# Side-chain replacements in a minibinder against an HK97-gp10 family protein

The site on this HK97-gp10 family putative phage morphogenesis protein posed a problem of shape and solvation. Its aliphatic and aromatic side chains lay beside charged groups and exposed loop backbone, so a binder had to cover an uneven nonpolar surface while leaving polar atoms access to water or a partner.

Target sequence: MKEFKSFGAFANHLRRLSAEMPAVTAFVAECIGEHVEKRAKDSIGHYQSSAGAFPAWSPLRPSTEARKAALGYPADAPLLATGEMRDSISHTVVRRMLSASVVVGSPDQKMVYHEFGTSKMPPRPVLGPAMFHAKEDIERIGAVTLFAFLAGKTWRLKK

Starting minibinder, 78 residues: SETLFHRMYAKAFRLMAKKAKSKKELEITLMYLNIFLTFLNMELAKVDPESEEGKILKQLLKFLKKVRKDIIKKIKNA

The predicted pose of the binder on its target:
């Protein structure tokens, strides 16, 4: 962390913040998106315990397991057949001045049905628990990046 | 979304203060926070304070001023 020796040095730091902060926040948002997306994808195919207000995943019905096995899919892997839904999960970052918006989701409509359940099937949420479990890690990633940037150091995180 | 980044900014300065091993390091942390508060006030001056951007900046300023008070207390007690 640099000490300021003059008004000129102080003003230069303020100009650096104004010029670079949007890029720093976008980078943090991208890291968050990548982290949460990976957690969401990795949860598919494995029964999940409860996470905060998000329910645990109910067992598949025996008829569902039999049908999956008959089609050559893993019978004991909830939400996983071809892997198409898992592979459709992505993230998007929308840049702003001092922040960025991160959206993790999927165009696959089955994600919505599993996230909230229906009258005919229990919820097996994917995205909510991914965010819940990622919370401390993504806050640390952001704080460490911001600290490095403010200290005038290399702030782009390794994968 | 904005609330997440507010928490990240606050956490960055609280982590700096927590990792500070001396009164000098706490004073350096306070210096960085004062610079960032100055930056936020300059950004607030560029926008309508009643706009969405202005309201977000005022809320972040309010949060970080509380962090600043906590760091000042730590310096006094160090």
């Amino acid at each position: 962390m640099k000490e300021f020796k003059s008004f000129g040095a102080f003003a230069n730091h303020l100009r650096r913040l104004s010029a670079e902060m949007p890029a720093v926040t976008a980078f943090v948002a991208e890291c968050i998106g990548e982290h949460v997306e990976k957690r969401a994808k990795d949860s598919i195919g494995h029964y999940q315990s409860s996470a905060g207000a998000f329910p645990a995943w109910s067992p598949l019905r025996p008829s569902t397991e039999a049908r999956k096995a008959a089609l050559g899919y893993p019978a004991d892997a909830p939400l996983l057949a071809t892997g198409e839904m898992r592979d459709s999960i992505s993230h998007t970052v929308v840049r702003r001045m001092l922040s960025a918006s991160v959206v993790v989701g999927s165009p696959d409509q089955k994600m919505v049905y599993h996230e909230f359940g229906t009258s005919k099937m229990p919820p097996r949420p994917v995205l909510g628990p991914a965010m819940f479990h990622a919370k401390e890690d993504i806050e640390r990633i952001g704080a460490v990046t911001l600290f490095a940037f403010l200290a005038g150091k290399t702030w782009r995180l390794k994968k | 979304s904005e609330t997440l980044f507010h928490r990240m900014y606050a956490k960055a300065f609280r982590l700096m203060a927590k990792k500070a091993k001396s009164k000098k390091e706490l004073e350096i942390t306070l210096m960085y926070l004062n610079i960032f508060l100055t930056f936020l006030n300059m950004e607030l001056a560029k926008v309508d304070p009643e706009s969405e951007e202005g309201k977000i900046l005022k809320q972040l300023l309010k949060f970080l001023k509380k962090v600043r008070k906590d760091i000042i207390k730590k310096i006094k007690n160090a």

All structures were generated by modelling, and every effect on binding was computed from them rather than measured.

In the starting design, binder helix 1 lay against target residues including V28, E139 and L146, while helix 2 covered the target's N-terminal region. Each design was made from, and compared with, the best so far, called the incumbent. Replacements always refer to the binder.

## 1. S1T and M8G

Together, S1T and M8G were predicted to weaken binding. Binder S1 had only grazed the target, whereas M8 in helix 1 had rested against target V28, I32, E139 and G142. The variant could not be placed reliably. Glycine plausibly left that largely nonpolar patch uncovered, although its effect was not separated from that of S1T.

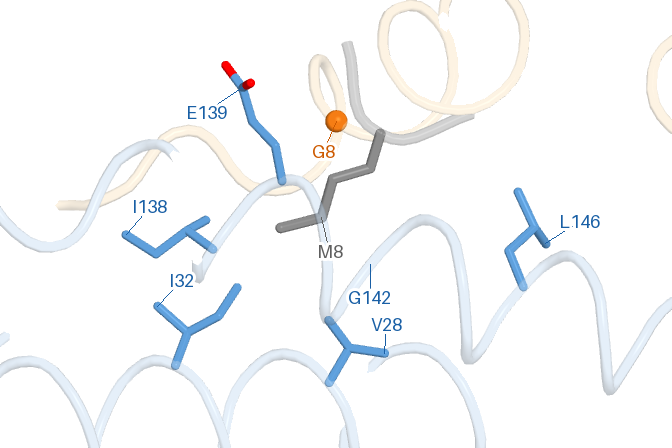
Binder M8G is shown near target V28, I32, E139 and G142, with the old side chain in gray, the new residue in orange and target residues in blue. Each close-up shows one of several predicted models, with close polar atoms joined by dashes; the text goes by what most predictions agree on, which may be fewer bonds.

## 2. L4R and Y32F

The modelled interface deteriorated with L4R and Y32F. Binder L4 had packed against target E139, and binder Y32 had touched target M1 and A151 while hydrogen bonding to the backbone of target K2. Phenylalanine lacks the hydroxyl for such a bond, but no dependable pose emerged, and either replacement could have been responsible.

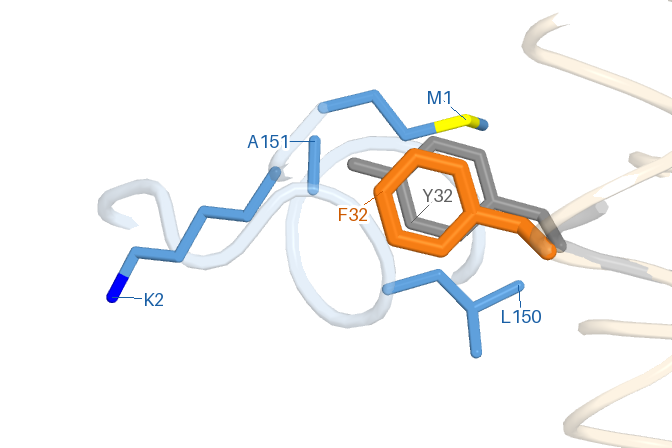
Binder Y32F is overlaid on the earlier pose beside target M1, K2, L150 and A151.

## 3. E2I and M42L

The combination of E2I and M42L was predicted to be neutral, and the incumbent stayed. In a shifted pose, binder position 2 exchanged a salt bridge to target R96 for nonpolar contacts with target V36, V104 and M131, while position 42 largely withdrew from target L14. Binder K11 took over from R7 as the salt-bridge partner of target E139. These gains and losses may have cancelled.

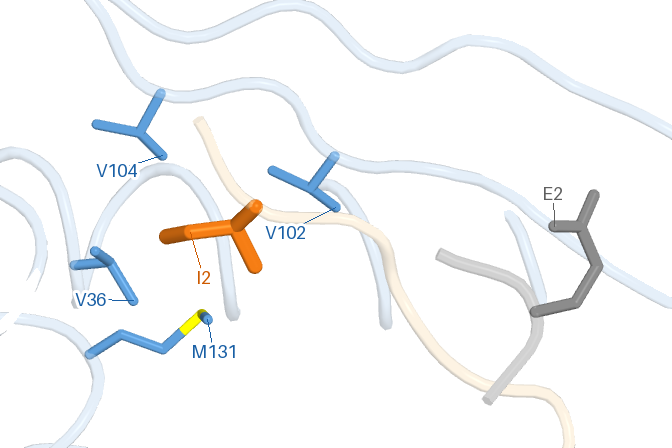
Binder E2I appears near target V36, V104 and M131, with the old binder laid onto the new pose.

## 4. I28E and L57I

With I28E and L57I, the modelled interface improved greatly, and this design became the incumbent. Binder I28 in helix 2 had packed against target M1, whereas the glutamate only brushed target K2. Position 57 in binder helix 3 made marginal contact with target L98 both before and after. A carboxylate near lysine could be favorable, but these contacts did not explain so large a gain.

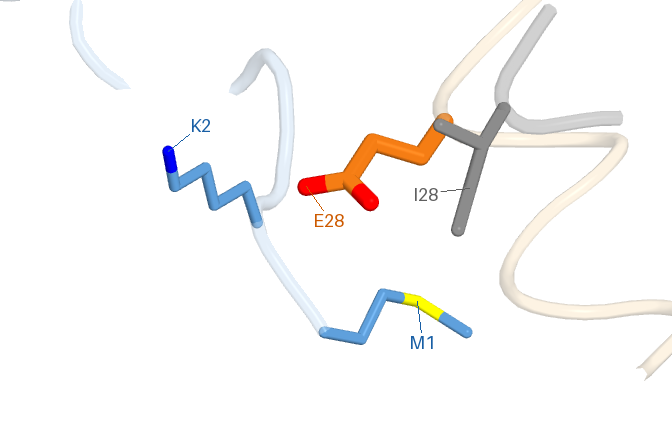
Binder I28E is shown beside target M1 and K2.

## 5. F5S and Y32F

The design carrying F5S and Y32F was expected to be a much weaker binder. Binder F5 had spanned target T25, V28, S99 and A100, where serine kept no stable contact. At binder position 32, phenylalanine lay against target L150 and A151 but lost the incumbent's hydrogen bond to the A151 backbone. The pose also shifted. Loss of the F5 ring, the Y32 hydroxyl or both could have accounted for the decline.

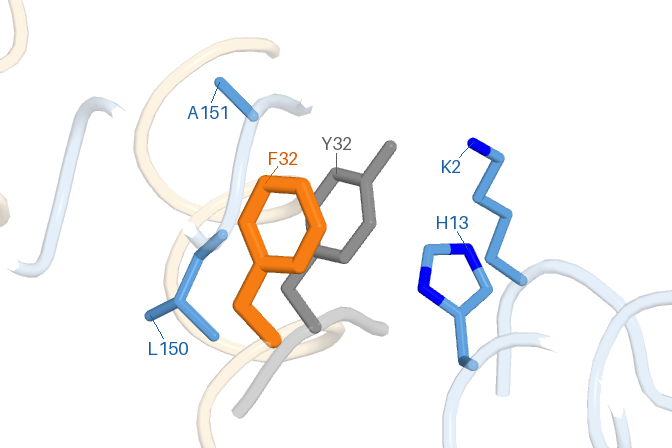
Binder Y32F is shown among target K2, H13, L150 and A151.

## 6. T38K

T38K left predicted binding essentially unchanged and was not retained. The threonine in helix 2 had contacted target F10 and L14, and lysine kept only the L14 contact. Its methylene chain may have supplied enough nonpolar surface while the charge stayed solvated.

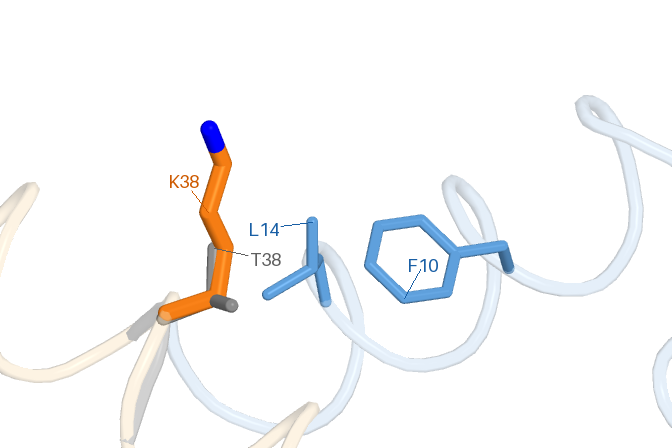
Binder T38K is shown next to target F10 and L14.

## 7. Y9I

Y9I was predicted to be strongly deleterious. The tyrosine in helix 1 had packed against target M21 and L146 and hydrogen bonded to the backbone of target L98. Isoleucine retained only the L146 contact, and binder L4 and R7 also lost their hold on target E139. The shorter, branched side chain apparently could not bridge the target's helices and loop.

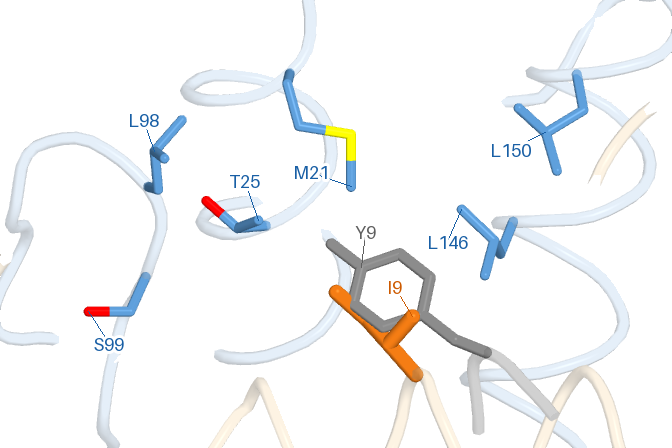
Binder Y9I is shown with target M21, T25, L98 and L146.

## 8. E2V and L15E

Introducing E2V and L15E was predicted to weaken binding sharply. Binder position 2 gave up polar contacts with target R96 and S99 for a backbone hydrogen bond to target V102 and packing against target M131. Binder L15 had rested on target F147, whereas glutamate scarcely reached target A143. A charge beside this nonpolar surface was probably costly, though it was not tested alone.

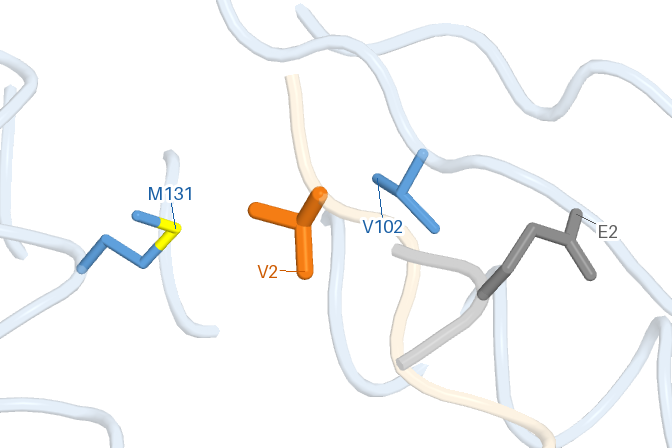
Binder E2V appears beside target V102 and M131, with the old binder superimposed on the new pose.

## 9. M8E

The modelled interface deteriorated severely with M8E, and the variant had no well-defined placement. Methionine had covered target V28, I32 and G142 next to target E139. Glutamate there would probably be both desolvated and repelled by the neighboring acid. Along with the earlier glycine design, this suggested a need for uncharged bulk at binder position 8.

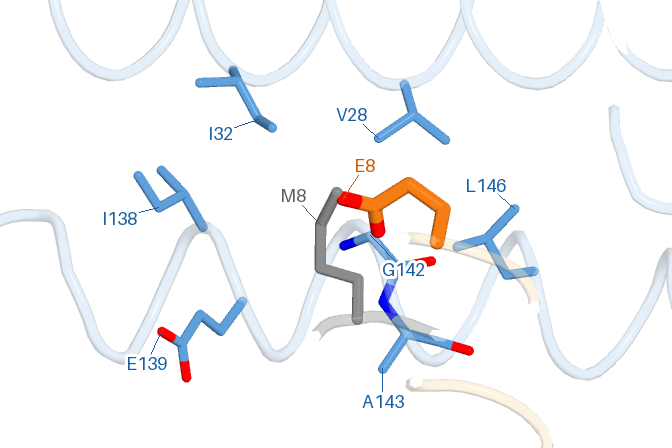
Binder M8E is overlaid on the earlier pose among target V28, I32, E139 and G142.

## 10. I35A

I35A was predicted to be beneficial and joined I28E and L57I in the incumbent. The isoleucine in helix 2 had contacted target F4, F10, H13 and L14, and alanine kept only the phenylalanines. Elsewhere, binder M31 gained contact with target E3 and binder E53 with target M97, while binder T38 lost target L14. The smaller side chain may have let the helix settle more comfortably against the aromatic rings.

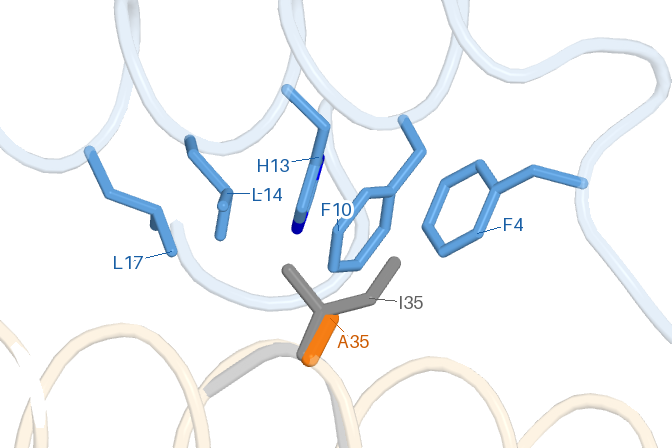
Binder I35A is shown against target F4, F10, H13 and L14.

## 11. E2V and R7K

Pairing E2V with R7K gave a design expected to bind more weakly. Valine again traded contacts with target R96 and S99 for target V102 and M131. Binder R7 had formed a salt bridge with target E139, but lysine found no lasting partner, and binder L4 and M8 also left that glutamate. Preserving the charge did not preserve the pairing, possibly because the binder's N-terminus had rearranged.

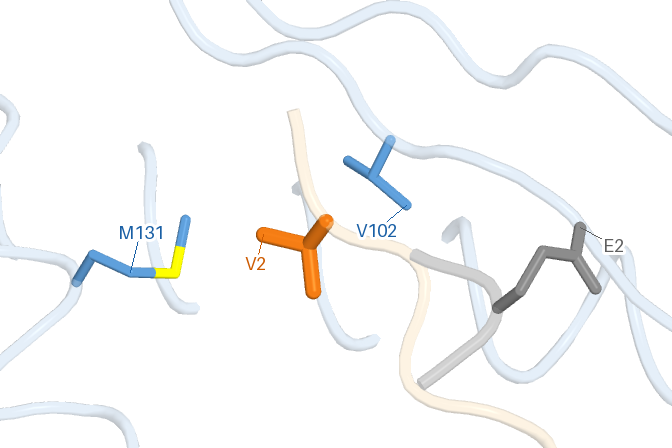
Binder E2V is shown with target V102 and M131, the old binder being laid onto the new pose.

## 12. M16W

M16W was predicted to weaken binding. The methionine in helix 1 had touched target F147 and A151. Tryptophan kept these and added target L150, but binder K19 lost contact with target F147. The rigid indole may have fitted less well than a flexible methionine despite its wider coverage.

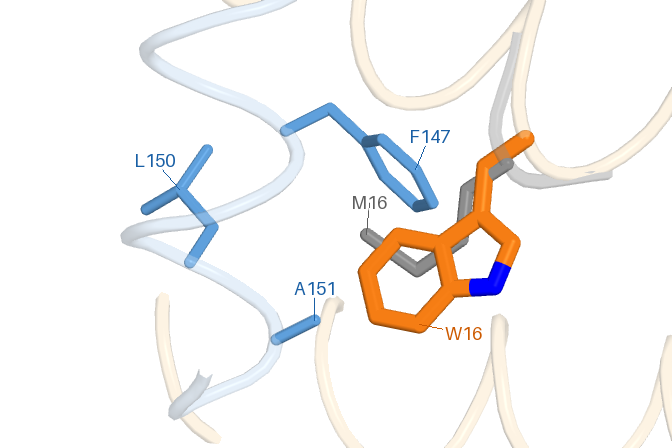
Binder M16W is shown beside target F147, L150 and A151.

## 13. F39I and L60M

F39I and L60M together were predicted to be highly deleterious. Binder F39 in helix 2 had reached target L17, S18, M21 and L98, whereas isoleucine met target L14 and L17. Binder M60 packed more fully against target L98 than leucine had, but binder Y9 lost its hydrogen bond to that residue. Removal of the ring was a plausible cause, although the replacements were not separated.

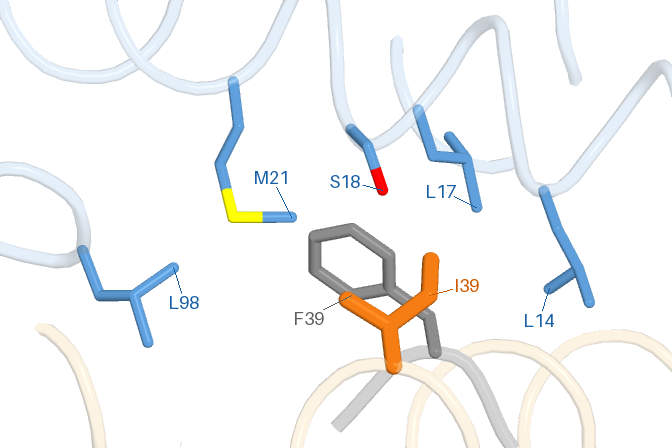
Binder F39I is shown among target L14, L17, S18, M21 and L98.

## 14. A12I

With A12I, the modelled interface deteriorated. The alanine in helix 1 had sat against target A143, L146 and F147, and isoleucine exchanged A143 for target L150. Binder R7 lost its salt bridge and binder M8 left target V28, as contacts moved toward target L146 and L150. The added bulk probably displaced a closely fitted helix.

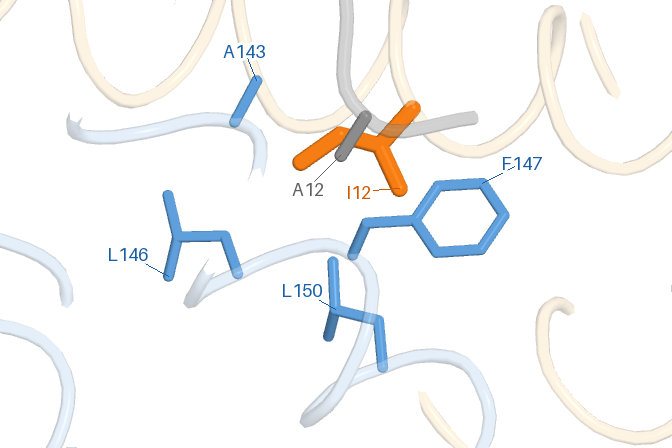
Binder A12I is shown against target A143, L146, F147 and L150.

## 15. S1E

The S1E design was expected to be a weaker binder. In the incumbent, the terminal serine had hydrogen bonded to target S101 and the backbone of target A100. Glutamate made no persistent contact, suggesting that a small polar residue suited this strand better than a long, charged one.

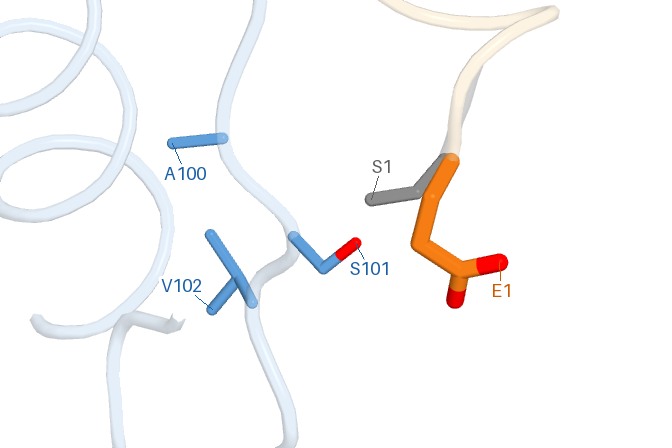
Binder S1E is shown near target A100, S101 and V102.

## 16. E28I

E28I, which restored the starting residue, was predicted to be neutral, so glutamate remained. A salt bridge to target K2 gave way to packing against target M1 and E3, and binder Y32 regained its hydrogen bond to the target K2 backbone. The arrangements appeared interchangeable. This hinted that L57I had mattered in design 4, although the background now also included I35A.

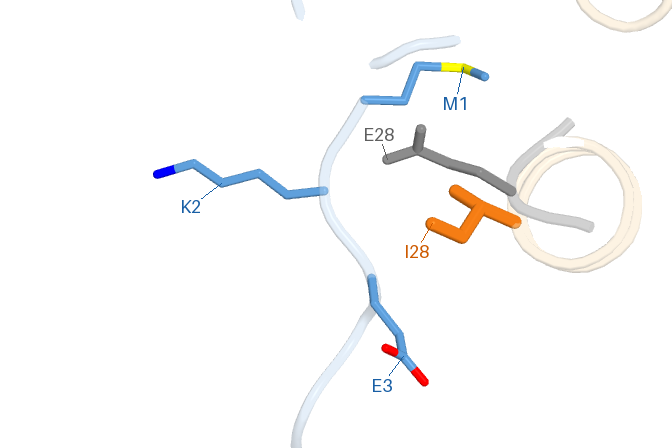
Binder E28I is shown alongside target M1, K2 and E3.

## 17. F13R and E53K

Predicted binding fell steeply with F13R and E53K. Binder F13 in helix 1 had packed against target L150, and binder E53 in helix 3 against target M97. The variant's pose was too uncertain to assign new contacts. Arginine may have been poorly suited to a leucine surface, but the charge reversal at position 53 could also have contributed.

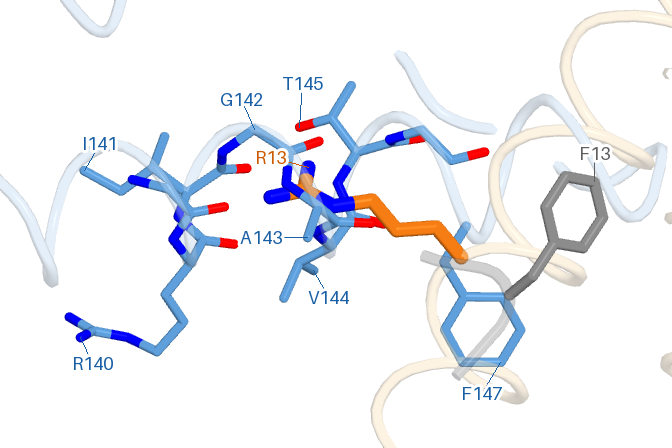
Binder F13R is overlaid on the earlier pose, with target residues E139 through F147 drawn.

## 18. Y9S

Y9S was predicted to weaken binding greatly. Serine lost the tyrosine's contact with target M21 and its hydrogen bond to target L98, and only skimmed target L146. Binder F5 also lost target V28 and A100. Taken with Y9I, this suggested that neither a hydroxyl nor nonpolar bulk sufficed without the reach of the ring.

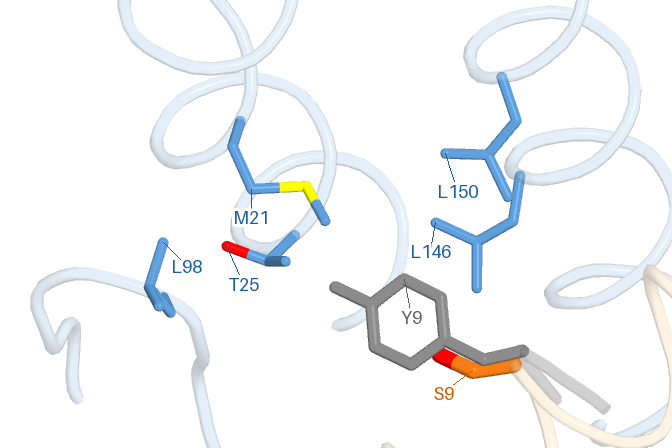
Binder Y9S is shown with target M21, L98, L146 and L150.

## 19. I56F

The modelled interface improved with I56F, which was carried forward. The isoleucine in helix 3 had made no consistent target contact, whereas phenylalanine lay against target L98 and S99. Binder Y9 and I57 also gained packing against target L98, although binder F39 lost target M21 and binder I57 lost target M97. The larger ring probably helped enclose the target loop.

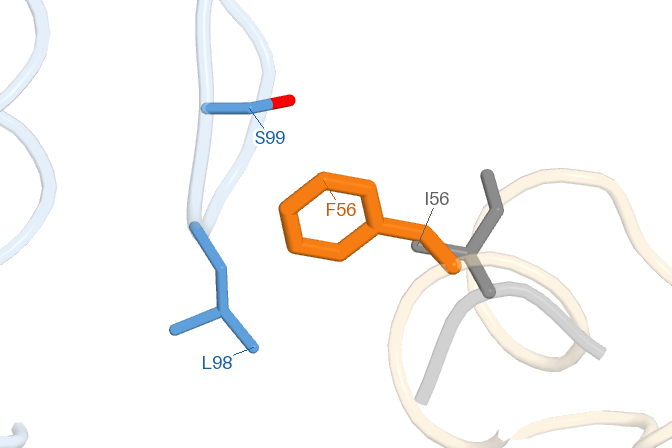
Binder I56F is shown beside target L98 and S99.

## The final design and the target's preferences

Design 19 was the best overall. It carried I28E, I35A, I56F and L57I, had a confidently modelled interface, and was expected to be a much stronger binder than the starting design.

Final sequence: SETLFHRMYAKAFRLMAKKAKSKKELEETLMYLNAFLTFLNMELAKVDPESEEGKFIKQLLKFLKKVRKDIIKKIKNA

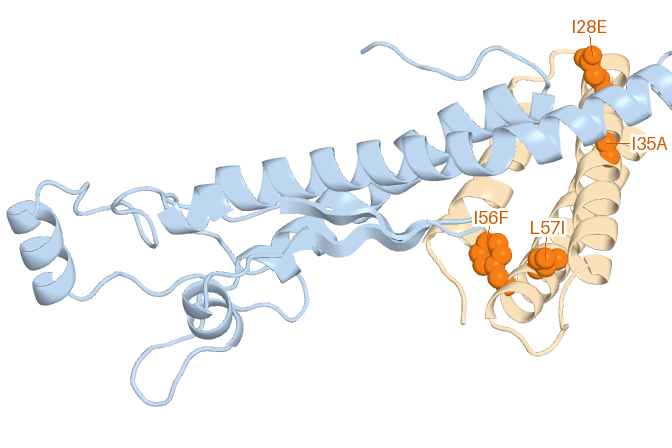
The final complex is shown with the target in pale blue, the binder in pale orange and side chains that differ from the start as orange spheres.

The predictions favored a mostly nonpolar binder face with side chains sized to each position. On helix 1, single replacements supported methionine at position 8 against target V28 and I32, tyrosine at 9 reaching the target L98 backbone, alanine at 12 and flexible methionine at 16. Elsewhere on the binder, they supported serine at 1, alanine at 35 against target F4 and F10, and phenylalanine at 56 over the target loop.

Evidence for the binder's aromatic F5, F13, Y32 and F39, and its aliphatic L4, L15 and I57, was less direct because it came from paired replacements. Binder positions 28 and 38 tolerated the charged and uncharged residues tried. The salt bridge from binder R7 to target E139 disappeared in several poorer designs but also in a neutral one, so it may be replaceable.

The predictions disfavored a negative charge at binder positions 1 and 8, shorter side chains at 9, and extra bulk at 12, 16 or 35. They favored added bulk at position 56, where a larger side chain reached a target loop that the smaller one had missed.